Side-chain replacements in a nanobody against a DUF1819 family protein

The target was a DUF1819 family protein from Bacteroidota.

Target sequence: MVIESIYDFSFTGFSLRLKEMVKVATAKSQNIEFNAVQEIGNGNTKTTKNFLNDINKRLNSLTEEELTLFVEGDLHTQRQIAFLSVCKVHGYIRDFVVEVLREKVLVYDYQISEGEYLSFHRRKLDERSKMNDFSELTHKKIRQVLFKILEQAGIIDNTKNKEIQPQLVDSKLMRIIANDDKEWLKLFFVSDTDIENFN

Starting nanobody (VHH), numbered sequentially: QVQLQESGGGLVQPGGSLRLSCAASGRIKSIHAMSWFRQAPGKEREFVAVAGVFVPLGFYADSVQGRFTVSRDDAKNTVYLQMNSLKPEDTAVYYCAIDAPGSFGGPLRYWGQGTQVTVSS

All structures and outcomes below came from computational prediction, and none was measured in an assay.

Round 1. The binder received I31H in CDR1, F59W in CDR2 and P107N in CDR3. I31 had grazed target N60, and F59 had rested on target K49, L52 and N53. P107 had packed against target I6 and V89 and formed a backbone hydrogen bond with I6. Predicted affinity decreased, and the starting design remained the parent. The variant had no reliable pose, and the replacements could not be judged separately.

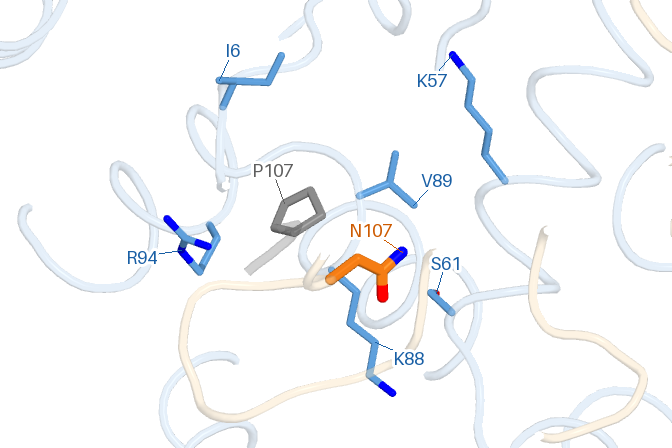
P107N near target I6, V89 and R94, with the old side chain gray, the new one orange and target residues blue. Only one of the repeated predictions is pictured each time, with dashes for its possible hydrogen bonds; the text goes by what most predictions agree on, which may be fewer bonds.

Round 2. P107L alone replaced the proline lying against target I6 and V89. It was predicted to destabilize the complex strongly and was discarded. No dependable pose emerged. Leucine is also nonpolar, so the loss may reflect its greater reach or the removal of proline's constraint on the backbone.

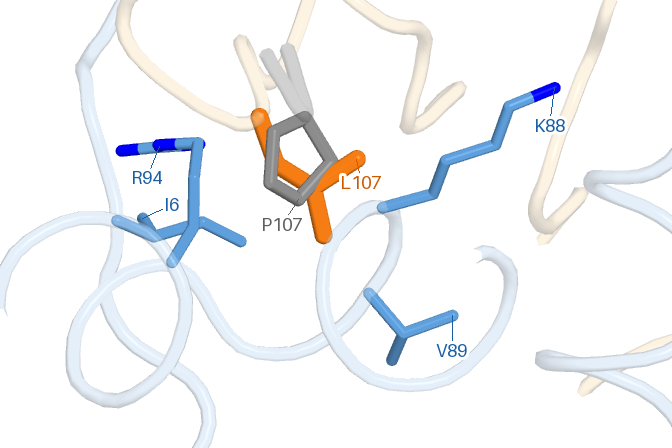
P107L with target I6, K88, V89 and R94.

Round 3. P101L changed a CDR3 residue that only brushed target S61. Predicted affinity was essentially unchanged, and the parent was kept. Leucine packed against S61, and binder Y60 gained a backbone hydrogen bond to target K49. Covering a small polar residue probably offered leucine little benefit.

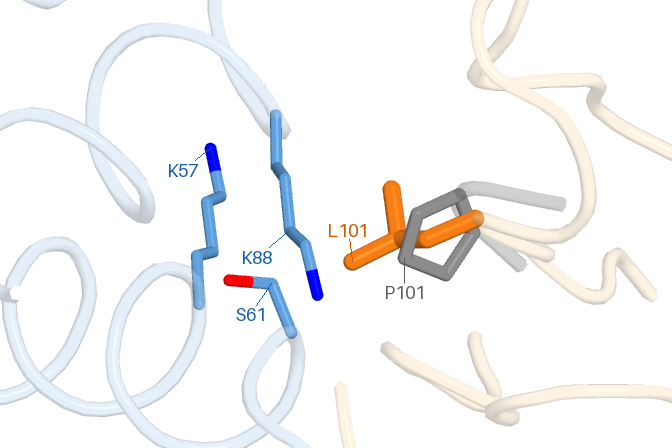
P101L with target K57, S61 and K88.

Round 4. V55F enlarged a CDR2 side chain that had packed against target L52. Predicted affinity fell sharply, and valine was retained. The variant could not be placed with confidence, so crowding of the target helix by the ring was only a possible explanation.

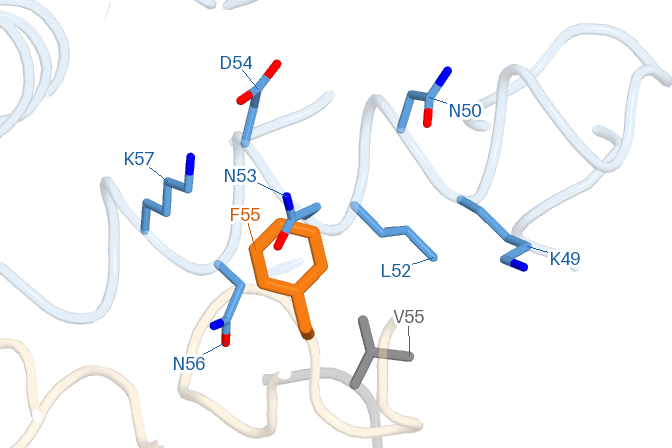
V55F near target L52, N53 and N56, with the variant laid onto the earlier design's pose.

Round 5. V55E put a charge at the same position beside target L52. This replacement was predicted to destabilize the complex and was not kept. Glutamate made no lasting contact, and backbone hydrogen bonds were lost from binder H32 to target N60 and from binder V53 and F54 to target N56. A compact nonpolar residue apparently seated this loop better than a charged or bulky one.

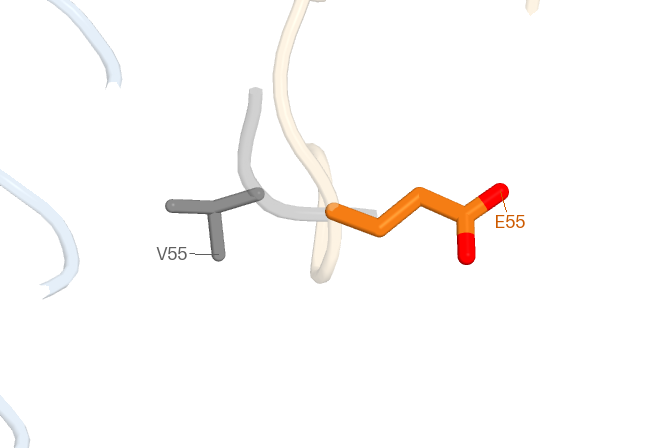
V55E, with the old binder laid onto the new pose and no target residue close enough to be drawn.

Round 6. G106D added a side chain to a CDR3 glycine whose backbone had hydrogen-bonded to target R94. Predicted affinity increased, and the variant became the parent. Aspartate formed salt bridges with target R94 and R128 and packed against target S5. The backbone bond to R94 passed from binder F104 to G105, while F104 lost contact with target K186 and binder V53 lost its bond to target N56. Pairing a carboxylate with the arginines probably outweighed these losses.

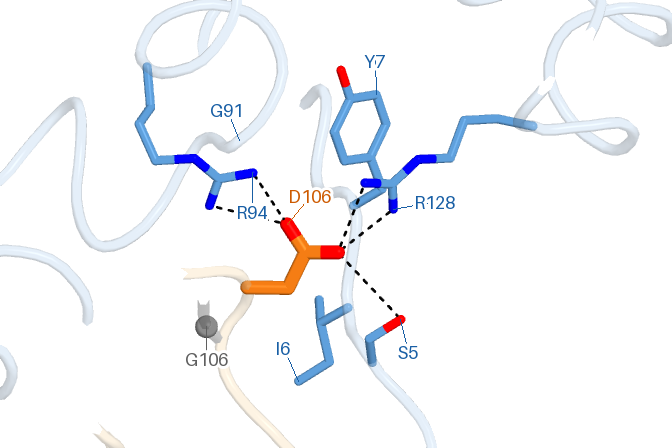
G106D with target S5, R94 and R128.

Round 7. F104Q replaced a CDR3 ring that had packed against target R94, E183 and W184, at a position whose backbone bonded to target D181. A large decrease in predicted affinity followed, and the parent stood. No reliable pose was found. A polar amide was probably a poor substitute against tryptophan and the aliphatic stems of the charged residues.

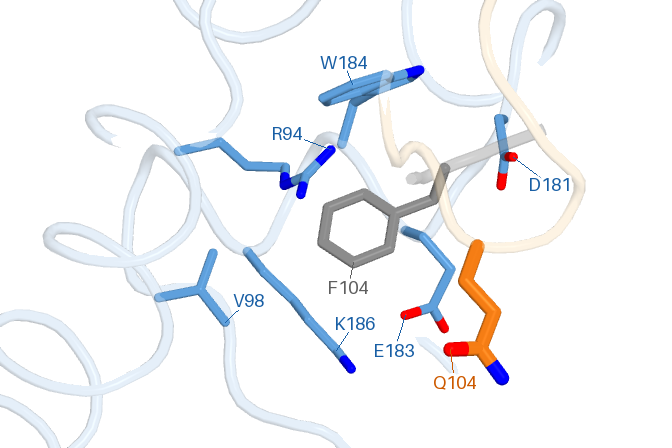
F104Q with target R94, D181, E183 and W184.

Round 8. G52D and F59L in CDR2 were combined with L108D in CDR3. G52 had scarcely reached target N56, F59 had covered target K49, L52 and N53, and L108 had lain against target I3 and S5. The set was predicted to destabilize the complex severely and was dropped. Placing carboxylates at the interface or shrinking F59 could each have been costly, but without a dependable pose the cause remained open.

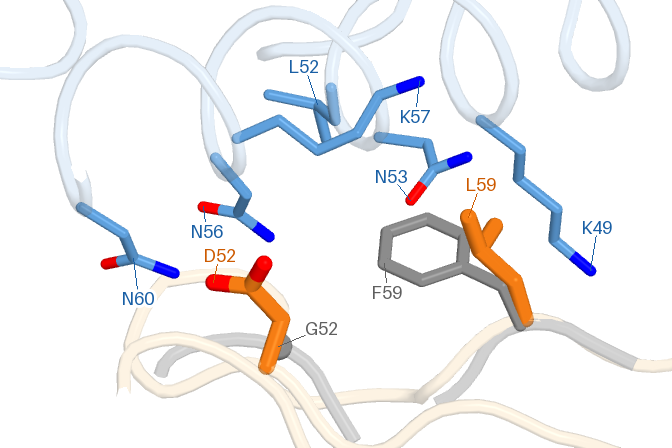
F59L and G52D near target K49, L52, N53 and N56, with the variant laid onto the earlier design's pose.

Round 9. H32Y in CDR1 accompanied V53T and F54V in CDR2. H32 had contacted target N60 and S61, with a backbone bond to N60, and V53 had also touched N60. F54 had packed against target V24, A25, K28, L59 and L67, with a backbone bond to K28. Predicted affinity dropped steeply, leaving the parent in place. Tyrosine additionally reached target K57 and threonine hydrogen-bonded to N60, but valine missed V24, A25 and L67. Binder D106 also came near the like charge of target D95. Lost nonpolar packing was a plausible cause, though this round did not isolate it.

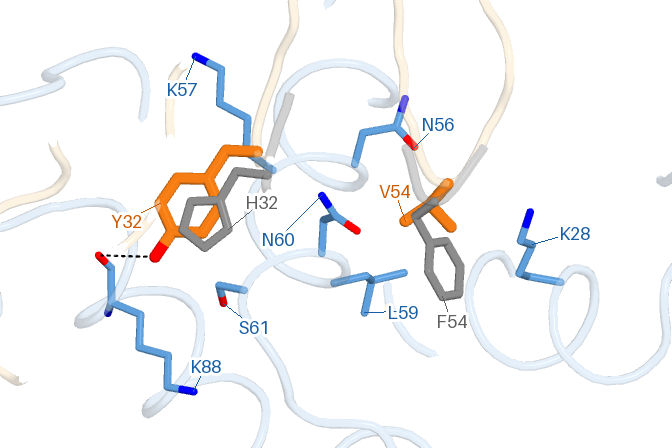
F54V and H32Y with target K28, K57, L59, N60 and S61.

Round 10. F104M exchanged the ring lying against target R94, E183 and W184 for a flexible nonpolar chain. Predicted affinity decreased, and phenylalanine stayed. Methionine kept those packing partners, but the backbone bond to target D181 disappeared. Its milder penalty relative to glutamine suggested that nonpolar character helped and that a flat, rigid ring fitted better still.

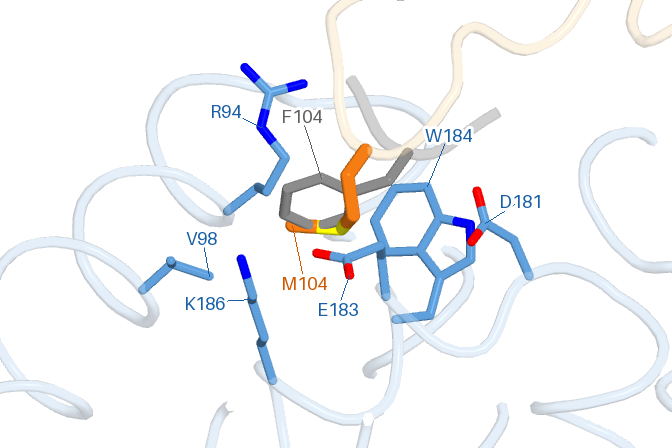
F104M with target R94, D181, E183 and W184.

Round 11. F54W, P56N and F59H were made together in CDR2. F54 had occupied the patch around target V24, A25, L59 and L67, P56 had lacked a stable contact, and F59 had rested on target K49, L52 and N53. The combination was predicted to destabilize the complex and was set aside. The pose shifted, leaving tryptophan against target K28, S29 and L67 and histidine without a steady partner. Asparagine hydrogen-bonded to target K28 and N31, which apparently did not offset the lost packing and the lost backbone bonds to target N56 and N60.

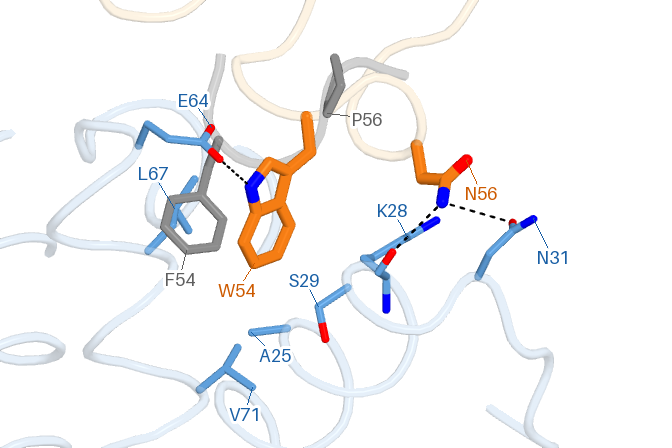
F54W and P56N near target K28, S29, N31 and L67, with the old binder laid onto the new pose.

Round 12. F54V alone shortened the side chain that had spanned target V24, A25, K28, L59 and L67. Predicted affinity decreased greatly, and the parent was retained. Valine reached only target K28, L59 and N60, and binder D106, P107 and W111 lost packing on the target's N-terminal segment. Valine seemed too short for this patch, and this replacement could have sufficed for the loss in round 9.

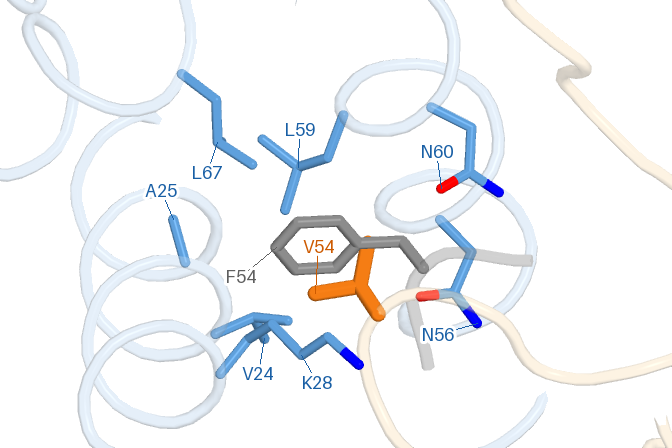
F54V with target V24, A25, K28, L59 and L67.

Round 13. I31R and H32N in CDR1 were joined by L57I in CDR2. I31 had grazed target N60, H32 had contacted target N60 and S61 and backbone-bonded to N60, and L57 had brushed target L52. The set was predicted to stabilize the complex and was carried forward in the new parent. Arginine formed a salt bridge with target E64 and a hydrogen bond to the backbone of target L62, while binder N32 and I57 made no lasting contact. Arginine's reach and charge offered the likeliest explanation, although it was not tested alone.

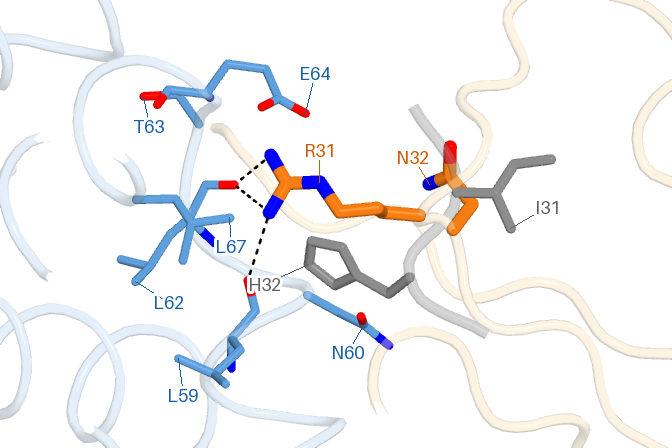
I31R and H32N near target N60, L62 and E64, with the old binder laid onto the new pose.

Round 14. A33D replaced a CDR1 alanine that had no steady target contact. Predicted affinity rose, and this variant became the parent. Aspartate hydrogen-bonded to target N56 and N60, binder F54 gained a backbone bond to target K28, and binder V55 packed against N56. A short hydrogen-bond acceptor appeared well matched to these amides, which lay one helical turn apart.

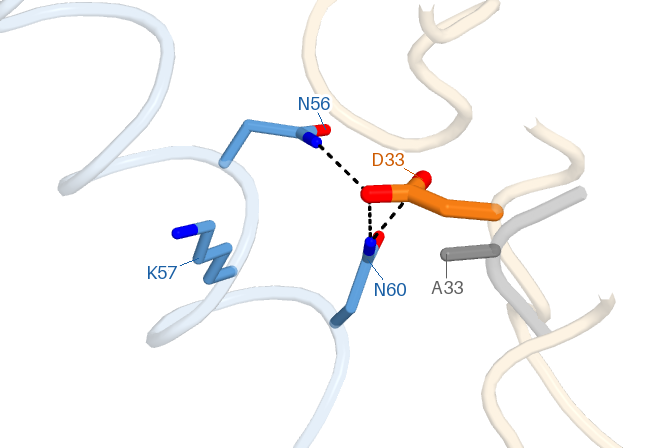
A33D with target N56, K57 and N60.

Round 15. R109W changed a CDR3 residue that had paired backbones with target E4 and packed against target I6. It was predicted to destabilize the complex markedly and was discarded. Tryptophan only skimmed target V2, I3 and E4. The backbone bonds from position 109 to E4, from binder P107 to I6 and from binder F54 to target N60 were lost. The bulky indole probably disturbed the pairing of CDR3 with the target's N-terminal strand.

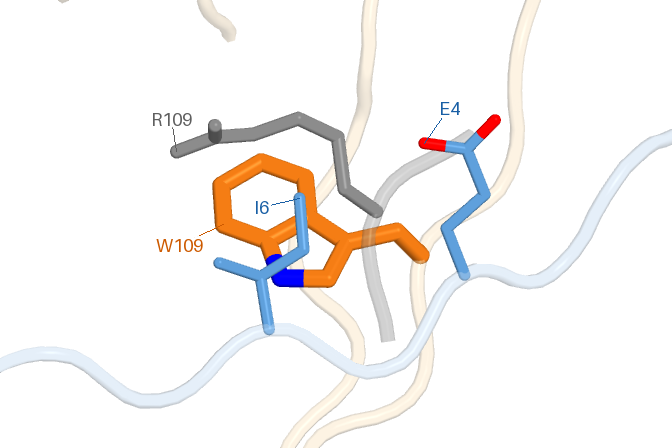
R109W with target E4 and I6.

Round 16. D33G in CDR1 was combined with V55I and F59Y in CDR2. D33 had hydrogen-bonded to target N56 and N60, V55 had packed against and backbone-bonded to N56, and F59 had covered target K49, L52 and N53. Predicted affinity declined, so the parent stayed. Glycine made no stable contact, isoleucine kept the backbone bond but packed against target V24, and tyrosine retained only N53. Removing the aspartate probably contributed, given round 14, but the effects were not separated.

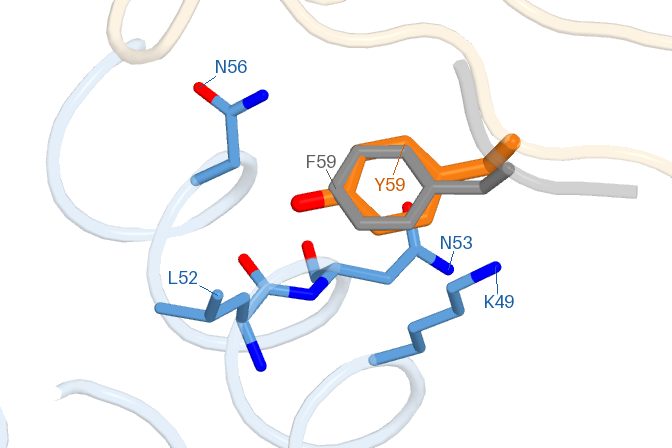
F59Y with target K49, L52, N53 and N56.

Round 17. F54V was made in the updated parent, where F54 packed against target V24, A25, K28, L59 and L67 and backbone-bonded to target K28, N56 and N60. The replacement was predicted to destabilize the complex, less severely than in round 12, and was not adopted. Valine kept the bonds to N56 and N60 but lost the bond to K28 and again missed V24, A25 and L67. The surrounding polar contacts may have softened the loss without substituting for the ring.

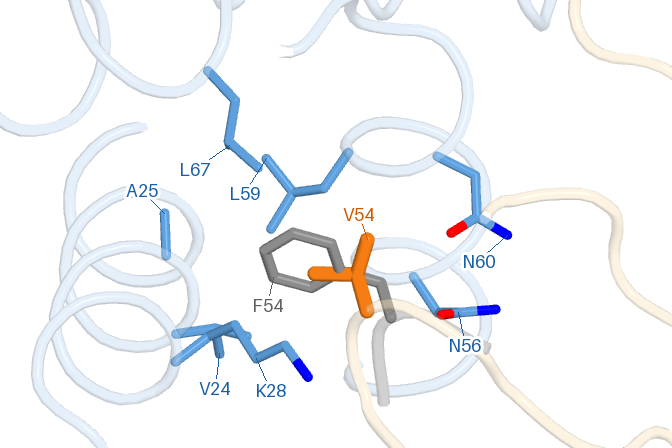
F54V with target V24, A25, N56, N60 and L67.

Round 18. P56W replaced a CDR2 proline that made only slight contact with target K28. Predicted affinity decreased, and proline was kept. Tryptophan likewise only grazed K28. Binder V53 gained a backbone bond to K28, but binder F54 lost its packing on target A25 and its backbone bonds to target K28 and N60. Proline may have served mainly to hold the loop in a shape that seated F54.

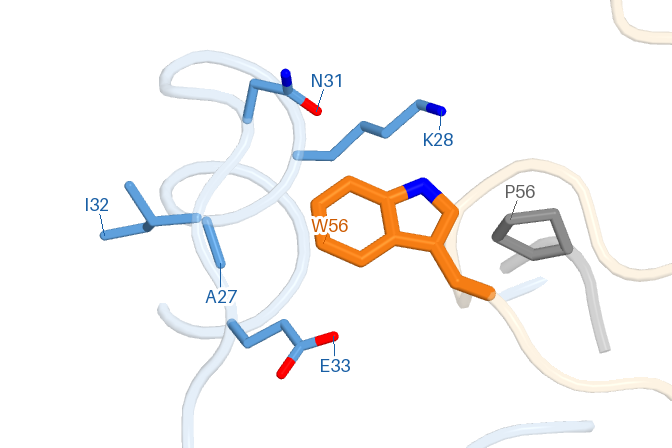
P56W with target K28, N31 and I32.

The best design came from round 14 and carried I31R, H32N, A33D, L57I and G106D. Its predicted affinity was far higher than that of the starting nanobody, and its interface was modelled with confidence.

Final sequence: QVQLQESGGGLVQPGGSLRLSCAASGRIKSRNDMSWFRQAPGKEREFVAVAGVFVPIGFYADSVQGRFTVSRDDAKNTVYLQMNSLKPEDTAVYYCAIDAPGSFGDPLRYWGQGTQVTVSS

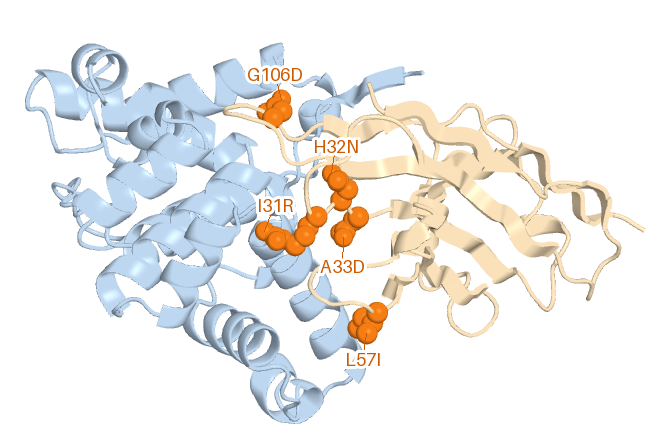
The whole final complex, with the target pale blue, the binder pale orange and side chains differing from the start as orange spheres.

The predictions favored phenylalanine at binder position 54, against target V24, A25, L59 and L67, and at 104, against target R94 and W184. They also favored keeping binder P107 and R109, which with W111 paired backbones with the target's N-terminal segment. Around this core, the preferred additions were polar residues with specific partners: aspartate at 106 for target R94 and R128, aspartate at 33 for target N56 and N60, and probably arginine at 31 for target E64. Valine at 55 and proline at 56 were best left in place, as perhaps were F59 and L108, which were changed only in combinations. The changes to avoid, according to the predictions, were removal of the rings at 54 and 104, loss of proline at 56 or 107, a large aromatic at 55 or 109, and a negative charge at 55.